Biochemist: The target is an RNA polymerase sigma-70 region 2 domain-containing protein from Halobacillus: MNKDKELLDRISMREKDAFDQLTQKYTFYLHRLISRSIHNPREAETLLTEIFKSIWKTPQHYSREKHVSVGITKACLQLIADTVGNSHEGQKRSPIN

The starting nanobody, numbered sequentially along its chain, is: QVQLQESGGGLVQAGGSLRLSCAASGRTFRTYAMGWFRQAPGKEREFVATITIRFGATYYTDSVKGRFTISRDNAKNTVYLQMNSLKPDDTAVYYCAALVGILGDKSRPEGYDYWGQGTQVTVSS

A model of the two together, with the target as the first chain:
Amino acid sequence: MNKDKELLDRISMREKDAFDQLTQKYTFYLHRLISRSIHNPREAETLLTEIFKSIWKTPQHYSREKHVSVGITKACLQLIADTVGNSHEGQKRSPIN
Amino acid sequence: QVQLQESGGGLVQAGGSLRLSCAASGRTFRTYAMGWFRQAPGKEREFVATITIRFGATYYTDSVKGRFTISRDNAKNTVYLQMNSLKPDDTAVYYCAALVGILGDKSRPEGYDYWGQGTQVTVSS
């Protein structure tokens, strides 16, 4: 269930194997989530890649969440919002939380 | 680490325009968003505008919408704030800020990881 925090600890120690395992675990879920809003396959792939780059670069941002899956989902939803907001030339005061 | 340097501040009459620049250097590949905050004497630092570096999404506080435009030039690692129709209430020190992670709150100073030294904008009546 939450071996995800163990994987994030190993990612923070720069273990590529742990990153590959976390990536494999979440790729299908995130692709489905993104695809609900982002219909262009190239764009969806870009967002998916950006999430995993963020996990690799700042694993601590995800390990401080109560559940890592919640943190990963929040990042995905924020990226989707940023992509949709760009299409409106966003004039919103606050980003989607 | 990322270093930020603001420029373009100055004195301008109400109704006038200024363009602020913020040049980023160092490990700029870590930056998810860059933005502007401002601080008037005796007040807390407040959110003005932010832009996400890769996707170009923009966010503004209500009081500047329609007057200010944030933009980016990723080749130069630079973010701009075009300020039109300036009002005396816009008088402040303007700070550039950079946010590393996706999960940071773009509208709050506590969400930002790196800060510039500030540039003074003074709008006279």
């Amino acid at each position: 269930m939450n071996k995800d925090k163990e994987l994030l600890d190993r990612i923070s120690m720069r273990e590529k194997d742990a990153f590959d395992q976390l990536t494999q675990k979440y790729t299908f879920y995130l692709h489905r989530l993104i695809s609900r809003s982002i219909h262009n396959p190239r764009e969806a792939e870009t967002l998916l890649t950006e999430i995993f780059k963020s996990i690799w670069k700042t694993p601590q941002h995800y390990s401080r969440e109560k559940h890592v899956s919640v943190g990963i989902t929040k990042a995905c939803l924020q990226l989707i919002a940023d992509t949709v907001g760009n299409s409106h030339e966003g004039q919103k005061r606050s980003p989607i939380n | 680490q990322v270093q930020l340097q603001e420029s373009g501040g100055g004195l301008v009459q109400a109704g006038g325009s200024l363009r602020l620049s913020c040049a980023a250097s160092g490990r700029t590949f870590r930056t998810y968003a860059m933005g502007w905050f401002r601080q008037a004497p005796g007040k807390e630092r407040e959110f003005v505008a932010t832009i996400t570096i890769r996707f170009g999404a923009t966010y503004y506080t209500d009081s500047v919408k329609g007057r200010f435009t944030i933009s980016r030039d990723n080749a130069k690692n630079t973010v701009y704030l075009q300020m039109n129709s300036l009002k005396p209430d816009d008088t402040a020190v303007y700070y550039c800020a950079a946010l590393v992670g996706i999960l940071g709150d773009k509208s709050r100073p506590e969400g930002y990881d790196y800060w510039g030294q500030g540039t003074q904008v003074t709008v006279s009546s």

Structural biologist: Every structure and outcome here is computed, with no laboratory measurement behind it.

Biochemist: The first trial pairs A57K in CDR2 with G101N in CDR3. Binder Ala57 rests against target Asp82 and Asn86, while Gly101 grazes target His61. Good idea or bad idea for binding?

Structural biologist: Good idea: predicted affinity rises, and both edits carry forward. Binder Lys57 meets target Asp82 and Gly85, Asn101 packs against His61, and binder Tyr59 gains a hydrogen bond to Gln78. A positive charge near Asp82 plausibly helps, though neither edit is isolated.

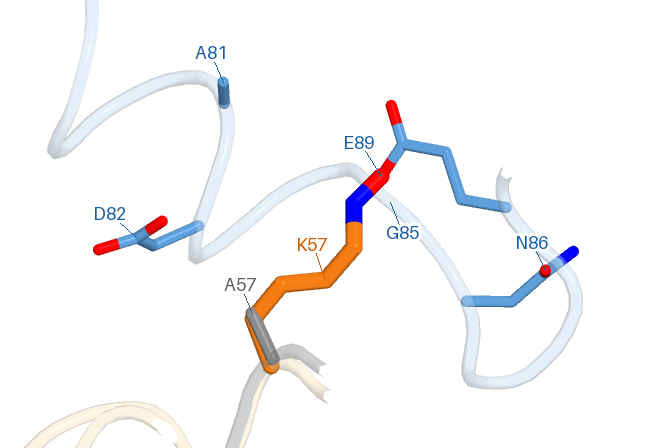
A57K near target Asp82, Gly85 and Asn86, with the old side chain gray, the new one orange and target residues blue. Dashes in these pictures mark polar contacts in a single prediction; the discussion ignores those that don't recur across predictions.

Biochemist: Evaluate Y32N with F55P against the running best. Tyr32 in CDR1 hydrogen-bonds to target Asp82; Phe55 in CDR2 lies against Thr46, Leu47, Asp82 and Thr83.

Structural biologist: It probably underperforms by a wide margin, and no reliable complex emerges. Two aromatic surfaces disappear and proline constrains the loop, so either edit could be responsible.

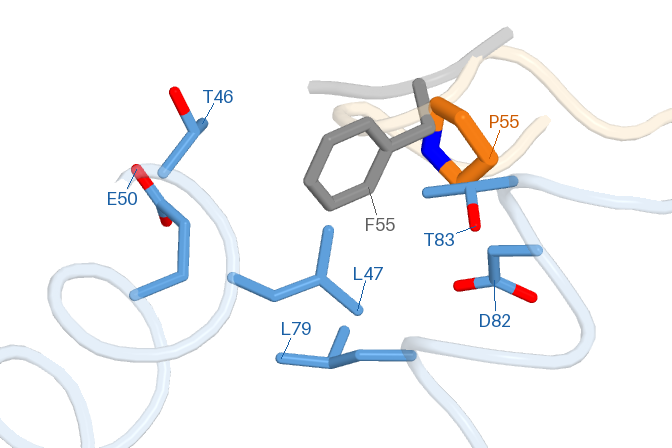
F55P laid onto the earlier pose, near target Thr46, Leu47, Asp82 and Thr83.

Biochemist: Phe29 in CDR1 leans on the target's Lys57. In what direction, if any, would F29S move binding?

Structural biologist: Upward, in the prediction, so Ser29 stays. The binder repositions, with a backbone hydrogen bond from this residue to target Lys57. A small polar residue may sit more comfortably beside that lysine than a bulky ring.

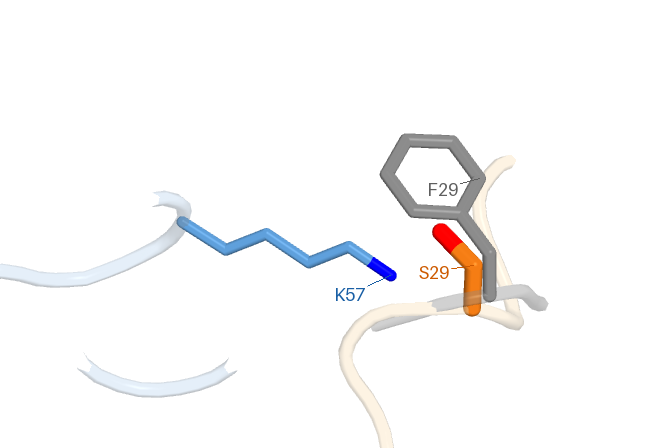
F29S beside target Lys57.

Biochemist: I'm thinking about K106Y in CDR3, where the lysine only brushes target Gln78. Worth it?

Structural biologist: Probably not; predicted binding falls sharply. Tyr106 contacts Gln78 and hydrogen-bonds to Asp82, but the binder shifts, losing contacts with target Thr46, Glu50 and His61. The ring seems to gain its contacts at the expense of the overall fit.

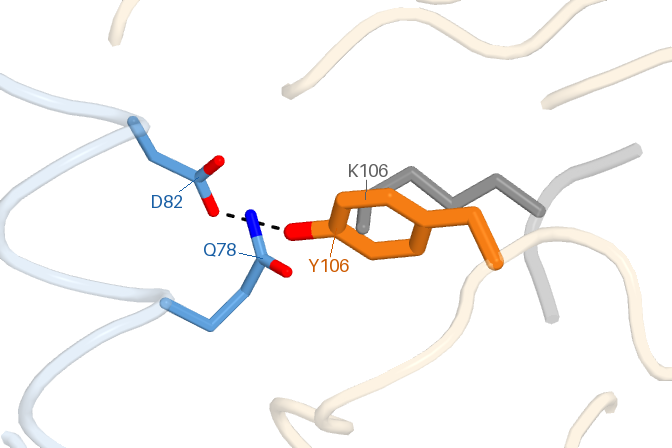
K106Y near target Gln78 and Asp82.

Biochemist: Ser29 has its backbone bond to target Lys57, and Leu103 in CDR3 nestles against target Glu65, Gly71, Lys74 and Ala75. True or false: S29Y with L103I changes binding very little.

Structural biologist: False; modelled binding deteriorates greatly. Tyr29 hardly reaches the lysine, Ile103 loses Glu65, and binder Phe55 leaves Thr46. Renewed bulk at 29 or branching near the backbone at 103 could be the cause.

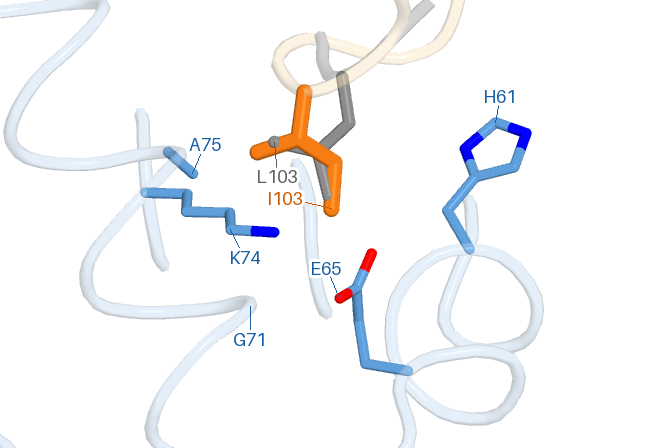
L103I among target Glu65, Gly71, Lys74 and Ala75.

Biochemist: Is F55M alone a good idea? Phe55 now covers target Thr46, Leu47, Glu50, Asp82 and Thr83, with a backbone hydrogen bond to Asn86.

Structural biologist: A bad one: predicted binding drops steeply. Methionine keeps only Leu47 and Asp82, and the Tyr59 bond to target Gln78 breaks. Hydrophobicity alone appears insufficient; a flat, rigid ring probably spans these two helical stretches better.

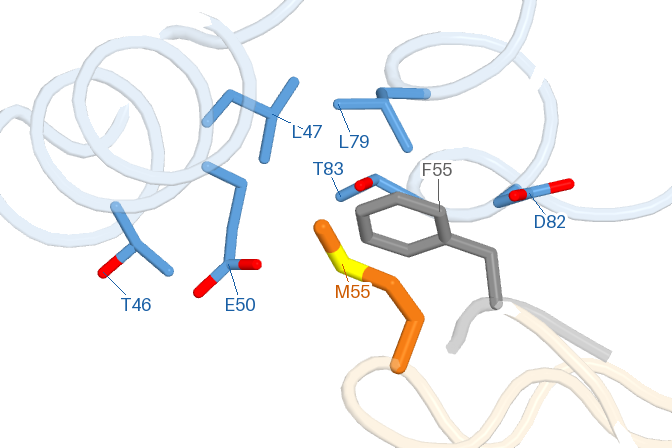
F55M near target Thr46, Leu47, Asp82 and Thr83.

Biochemist: How does T52S with F55L compare with the running best? Thr52 in CDR2 touches target Asp82, and Phe55 covers that same broad patch.

Structural biologist: It is expected to do far worse, with no dependable placement on the target. Leucine's smaller surface fits the methionine lesson, but losing threonine's methyl group may matter too.

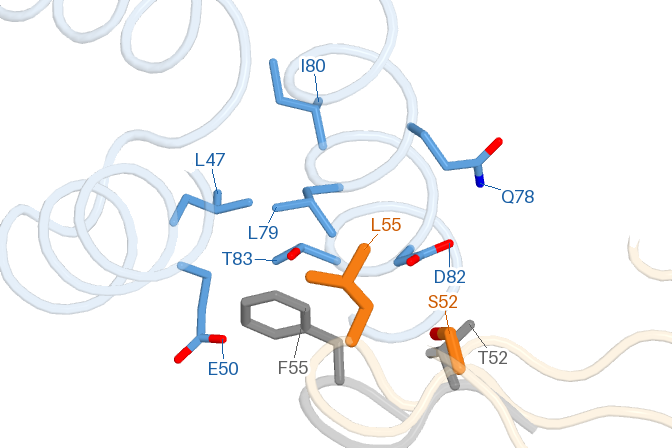
F55L and T52S laid onto the earlier pose, near target Leu47, Asp82 and Thr83.

Biochemist: Asn101 sits against target His61. Which way would N101I move binding?

Structural biologist: Steeply downward, by prediction, leaving the binding mode uncertain. Isoleucine replaces a polar amide with a branched hydrocarbon, which may suit neither the loop's shape nor the polar surroundings of His61.

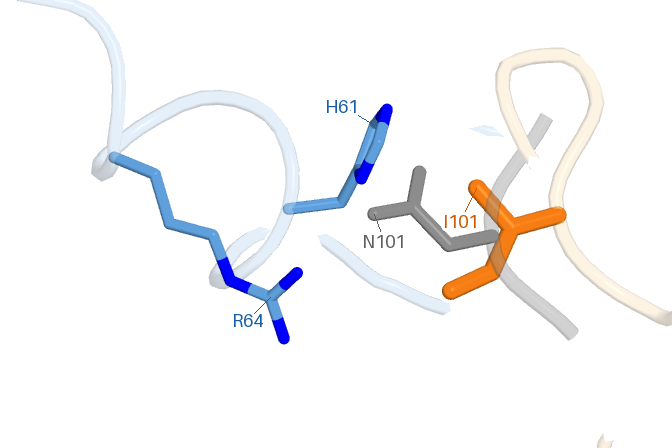
N101I near target His61 and Arg64.

Biochemist: Is Y59G with L103V worth trying? Tyr59 in CDR2 hydrogen-bonds to target Gln78 and Asp82, while Leu103 reaches Glu65, Gly71, Lys74 and Ala75.

Structural biologist: Probably not; a large loss is predicted, without a convincing complex. Glycine cannot supply the tyrosine's side-chain bonds, and valine has less reach than leucine. Their separate costs are unknown.

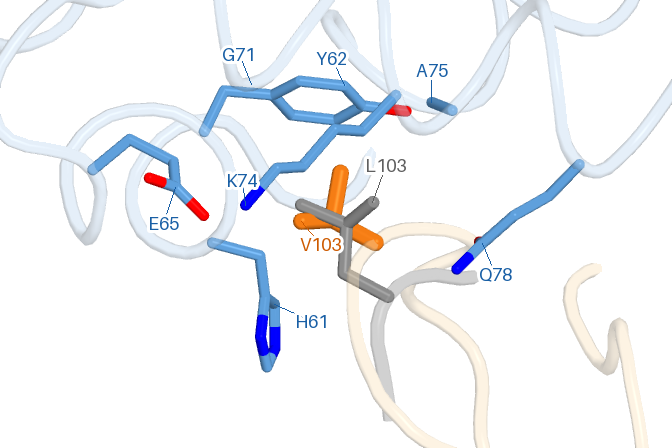
L103V near target Glu65, Gly71, Lys74 and Ala75.

Biochemist: Ile102 in CDR3 fits against target Ala75, Gln78 and Leu79. True or false: I102Y makes little difference.

Structural biologist: False; computed binding is much weaker. Tyrosine reaches target Ser54 but gives up Gln78, while binder Tyr32 loses Leu79 and Phe55 loses Thr46. The ring is probably too large for this nonpolar spot and displaces the binder.

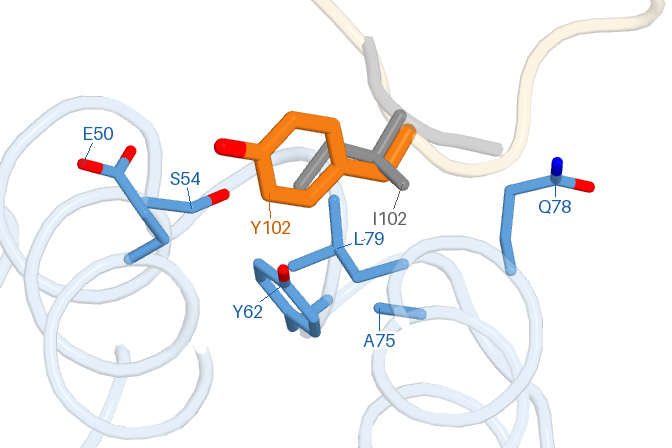
I102Y among target Ser54, Ala75, Gln78 and Leu79.

Biochemist: What about R30N with I102N, good idea or bad? Arg30 in CDR1 lies along target Lys57, and Ile102 occupies that same spot.

Structural biologist: Bad, with a major drop in predicted binding. Asn30 still touches the lysine, but Asn102 holds no lasting contact, and Phe55 and Tyr59 lose some of theirs. I suspect the lost hydrophobic side chain at 102, although Asn30 may contribute.

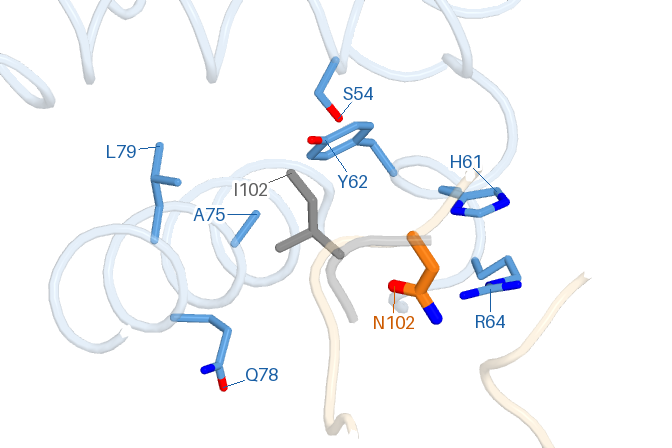
I102N near target Ala75, Gln78 and Leu79.

Biochemist: Weigh S29W plus N101T against the running best. Ser29 bonds to target Lys57 through its backbone, and Asn101 contacts target His61.

Structural biologist: It probably falls far short. Both replacements touch the same partners, but the hydrogen bond at 29 goes, binder Val100 leaves His61 and Leu103 leaves Glu65. Tryptophan's bulk or threonine's branching may push the loops out of place.

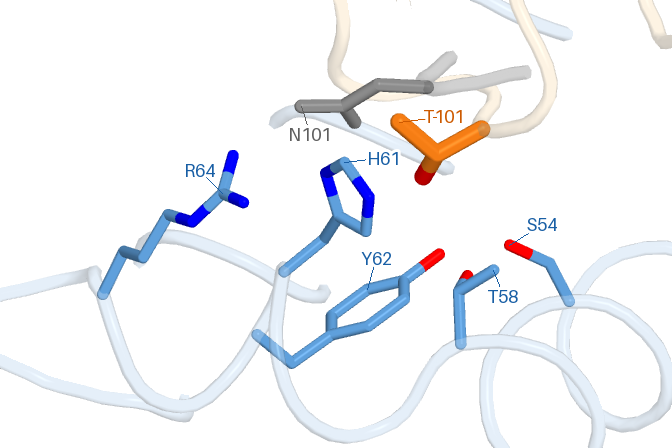
N101T near target Thr58, His61 and Tyr62.

Biochemist: Arg54 in CDR2 forms a salt bridge with target Glu50, beside the Phe55 patch. Where would R54D with F55N take binding?

Structural biologist: Far downward, as modelled, and no trustworthy arrangement is found. Aspartate would face Glu50 with a like charge, while asparagine removes the ring that covers Leu47. Either could be costly.

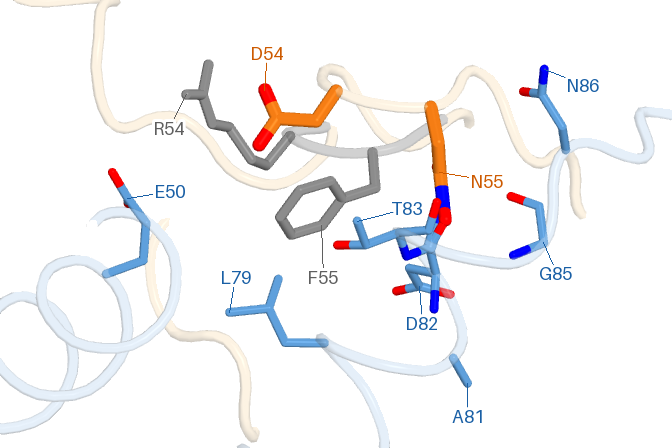
F55N and R54D near target Glu50, Asp82 and Thr83.

Biochemist: I'm considering Y59H with L103I. Tyr59 bonds to target Gln78 and Asp82, and Leu103 lies by Gly71, Lys74 and Ala75. Worth it?

Structural biologist: Probably not; expected binding plunges, and the pose is unresolved. Histidine can hydrogen-bond but may be too short to replace the tyrosine. Ile103 has now appeared in two poorly predicted pairs, which is suggestive without isolating it.

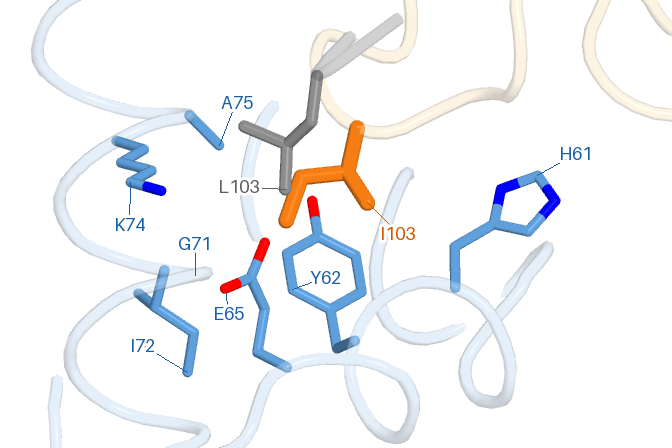
L103I near target Glu65, Gly71, Lys74 and Ala75.

Biochemist: True or false: S29N, at the residue whose backbone bonds to target Lys57, changes binding very little.

Structural biologist: True, as predicted, so the running best keeps serine. Asparagine preserves the bond despite a shift in pose. That fits a preference for modest polar residues here, with no special need for serine's hydroxyl.

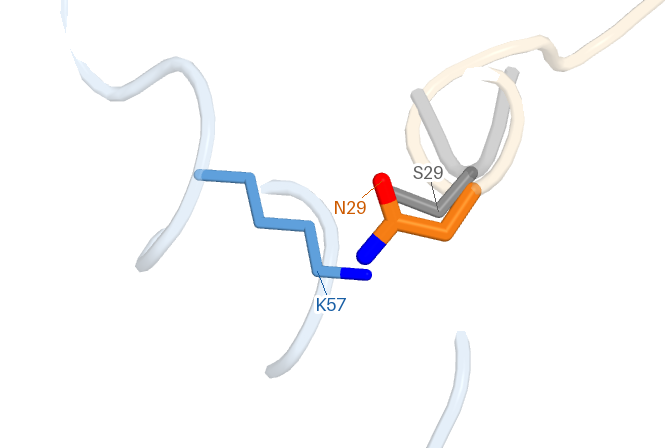
S29N beside target Lys57.

Biochemist: Gly56 in CDR2 just skims target Asn86. Is G56S a good or bad idea?

Structural biologist: Neither, really. Predicted binding holds steady, and glycine stays. Ser56 makes no persistent contact, suggesting that this position lies at the edge of the interface.

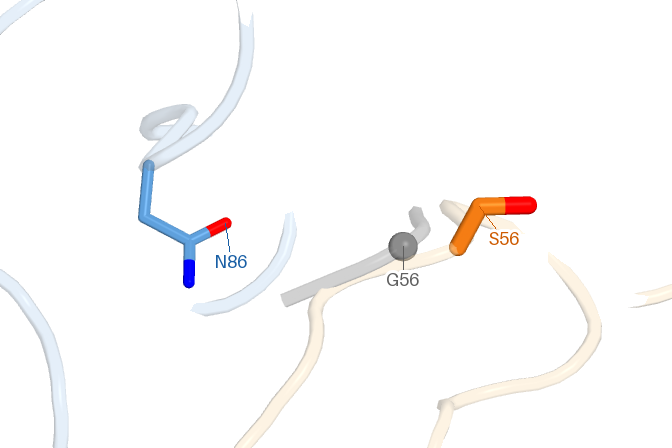
G56S near target Asn86.

Biochemist: Assess N101L against the running best, where the asparagine rests on target His61.

Structural biologist: It probably performs much worse. Leucine touches both Thr58 and His61, but the binder moves: Val100 loses His61, Phe55 loses Asp82 and Tyr59 loses Gln78. Leucine branches farther out than isoleucine and also fares poorly, so the missing polar amide may matter more than branching.

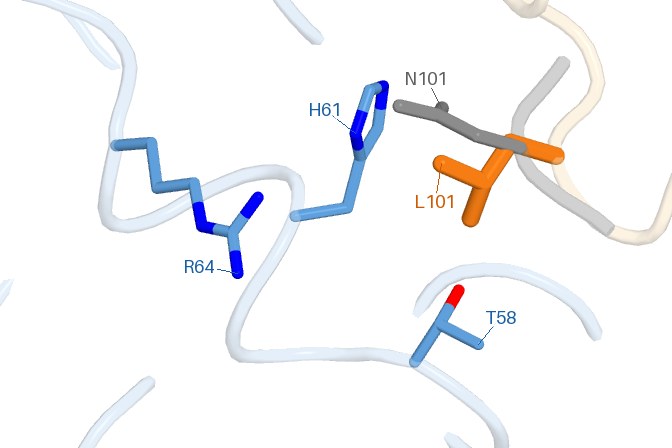
N101L near target Thr58, His61 and Arg64.

Biochemist: In what direction would R54S with G104A move binding? Arg54 has its salt bridge to target Glu50, and Gly104 in CDR3 has no regular target contact.

Structural biologist: Upward, in the model, and both edits are kept. Binder Ser54 hydrogen-bonds to Glu50, binder Lys57 bonds to the backbone of target Val84, and Leu103 adds Tyr62. The salt bridge appears dispensable. Ala104 makes no stable contact but might stiffen its loop; the credit cannot be divided.

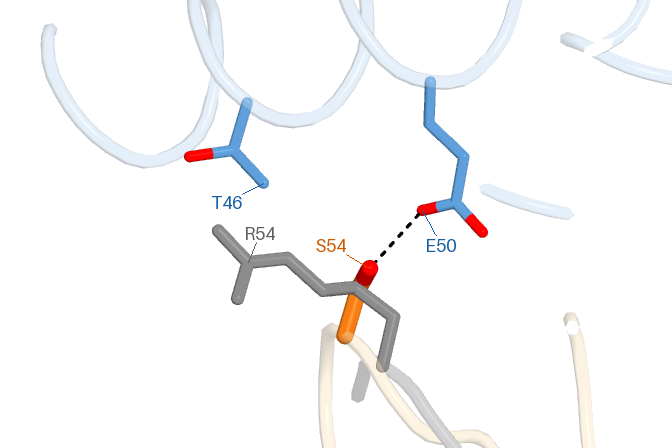
R54S near target Thr46 and Glu50.

Biochemist: Would G56Y with N101Y be worth it? Gly56 is at the fringe of target Asn86, and Asn101 sits on His61.

Structural biologist: Probably not; binding is predicted to fall, so neither edit stays. Tyr56 only grazes Asn86 and Ser87. Tyr101 contacts His61 and Tyr62 and hydrogen-bonds to Glu65, but Leu103 loses Tyr62 and Glu65, and Val100 loses His61. The ring at 101 may be displacing its neighbors, though it is not isolated from Tyr56.

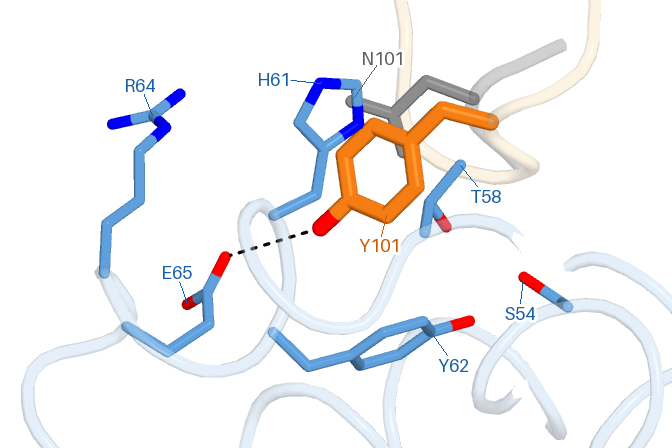
N101Y near target His61, Tyr62 and Glu65.

Biochemist: Which design comes out best overall?

Structural biologist: The one carrying F29S, R54S, A57K, G101N and G104A, with a confidently modelled interface and far better predicted binding than the start: QVQLQESGGGLVQAGGSLRLSCAASGRTSRTYAMGWFRQAPGKEREFVATITISFGKTYYTDSVKGRFTISRDNAKNTVYLQMNSLKPDDTAVYYCAALVNILADKSRPEGYDYWGQGTQVTVSS

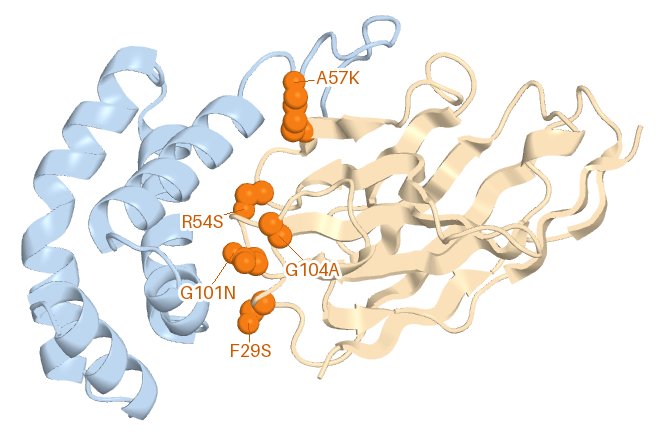
The final complex, with the target pale blue, the binder pale orange and side chains that differ from the start as orange spheres.

Biochemist: So what does this target want from a binder?

Structural biologist: The predictions favor three well-fitted hydrophobic side chains: aromatic Phe55 across target Thr46, Leu47, Asp82 and Thr83; aliphatic Ile102 against Ala75, Gln78 and Leu79; and Leu103 among Tyr62, Glu65, Gly71, Lys74 and Ala75. Around target Asp82, they favor hydrogen bonds from binder Tyr32 and Tyr59, with Thr52 and Lys57 alongside. Those four positions and 103 change only in paired edits, so their individual importance is less certain.

Elsewhere they favor modest polar residues: serine or asparagine at 29 by target Lys57, serine at 54 by Glu50, and asparagine at 101 by His61. They argue against giving up the ring at 55, placing isoleucine or leucine at 101, or putting tyrosine at 102 or 106, and more tentatively against aromatics at 29 and an acid facing Glu50. Above all, they disfavor gaining a local contact by pulling the other loops off theirs.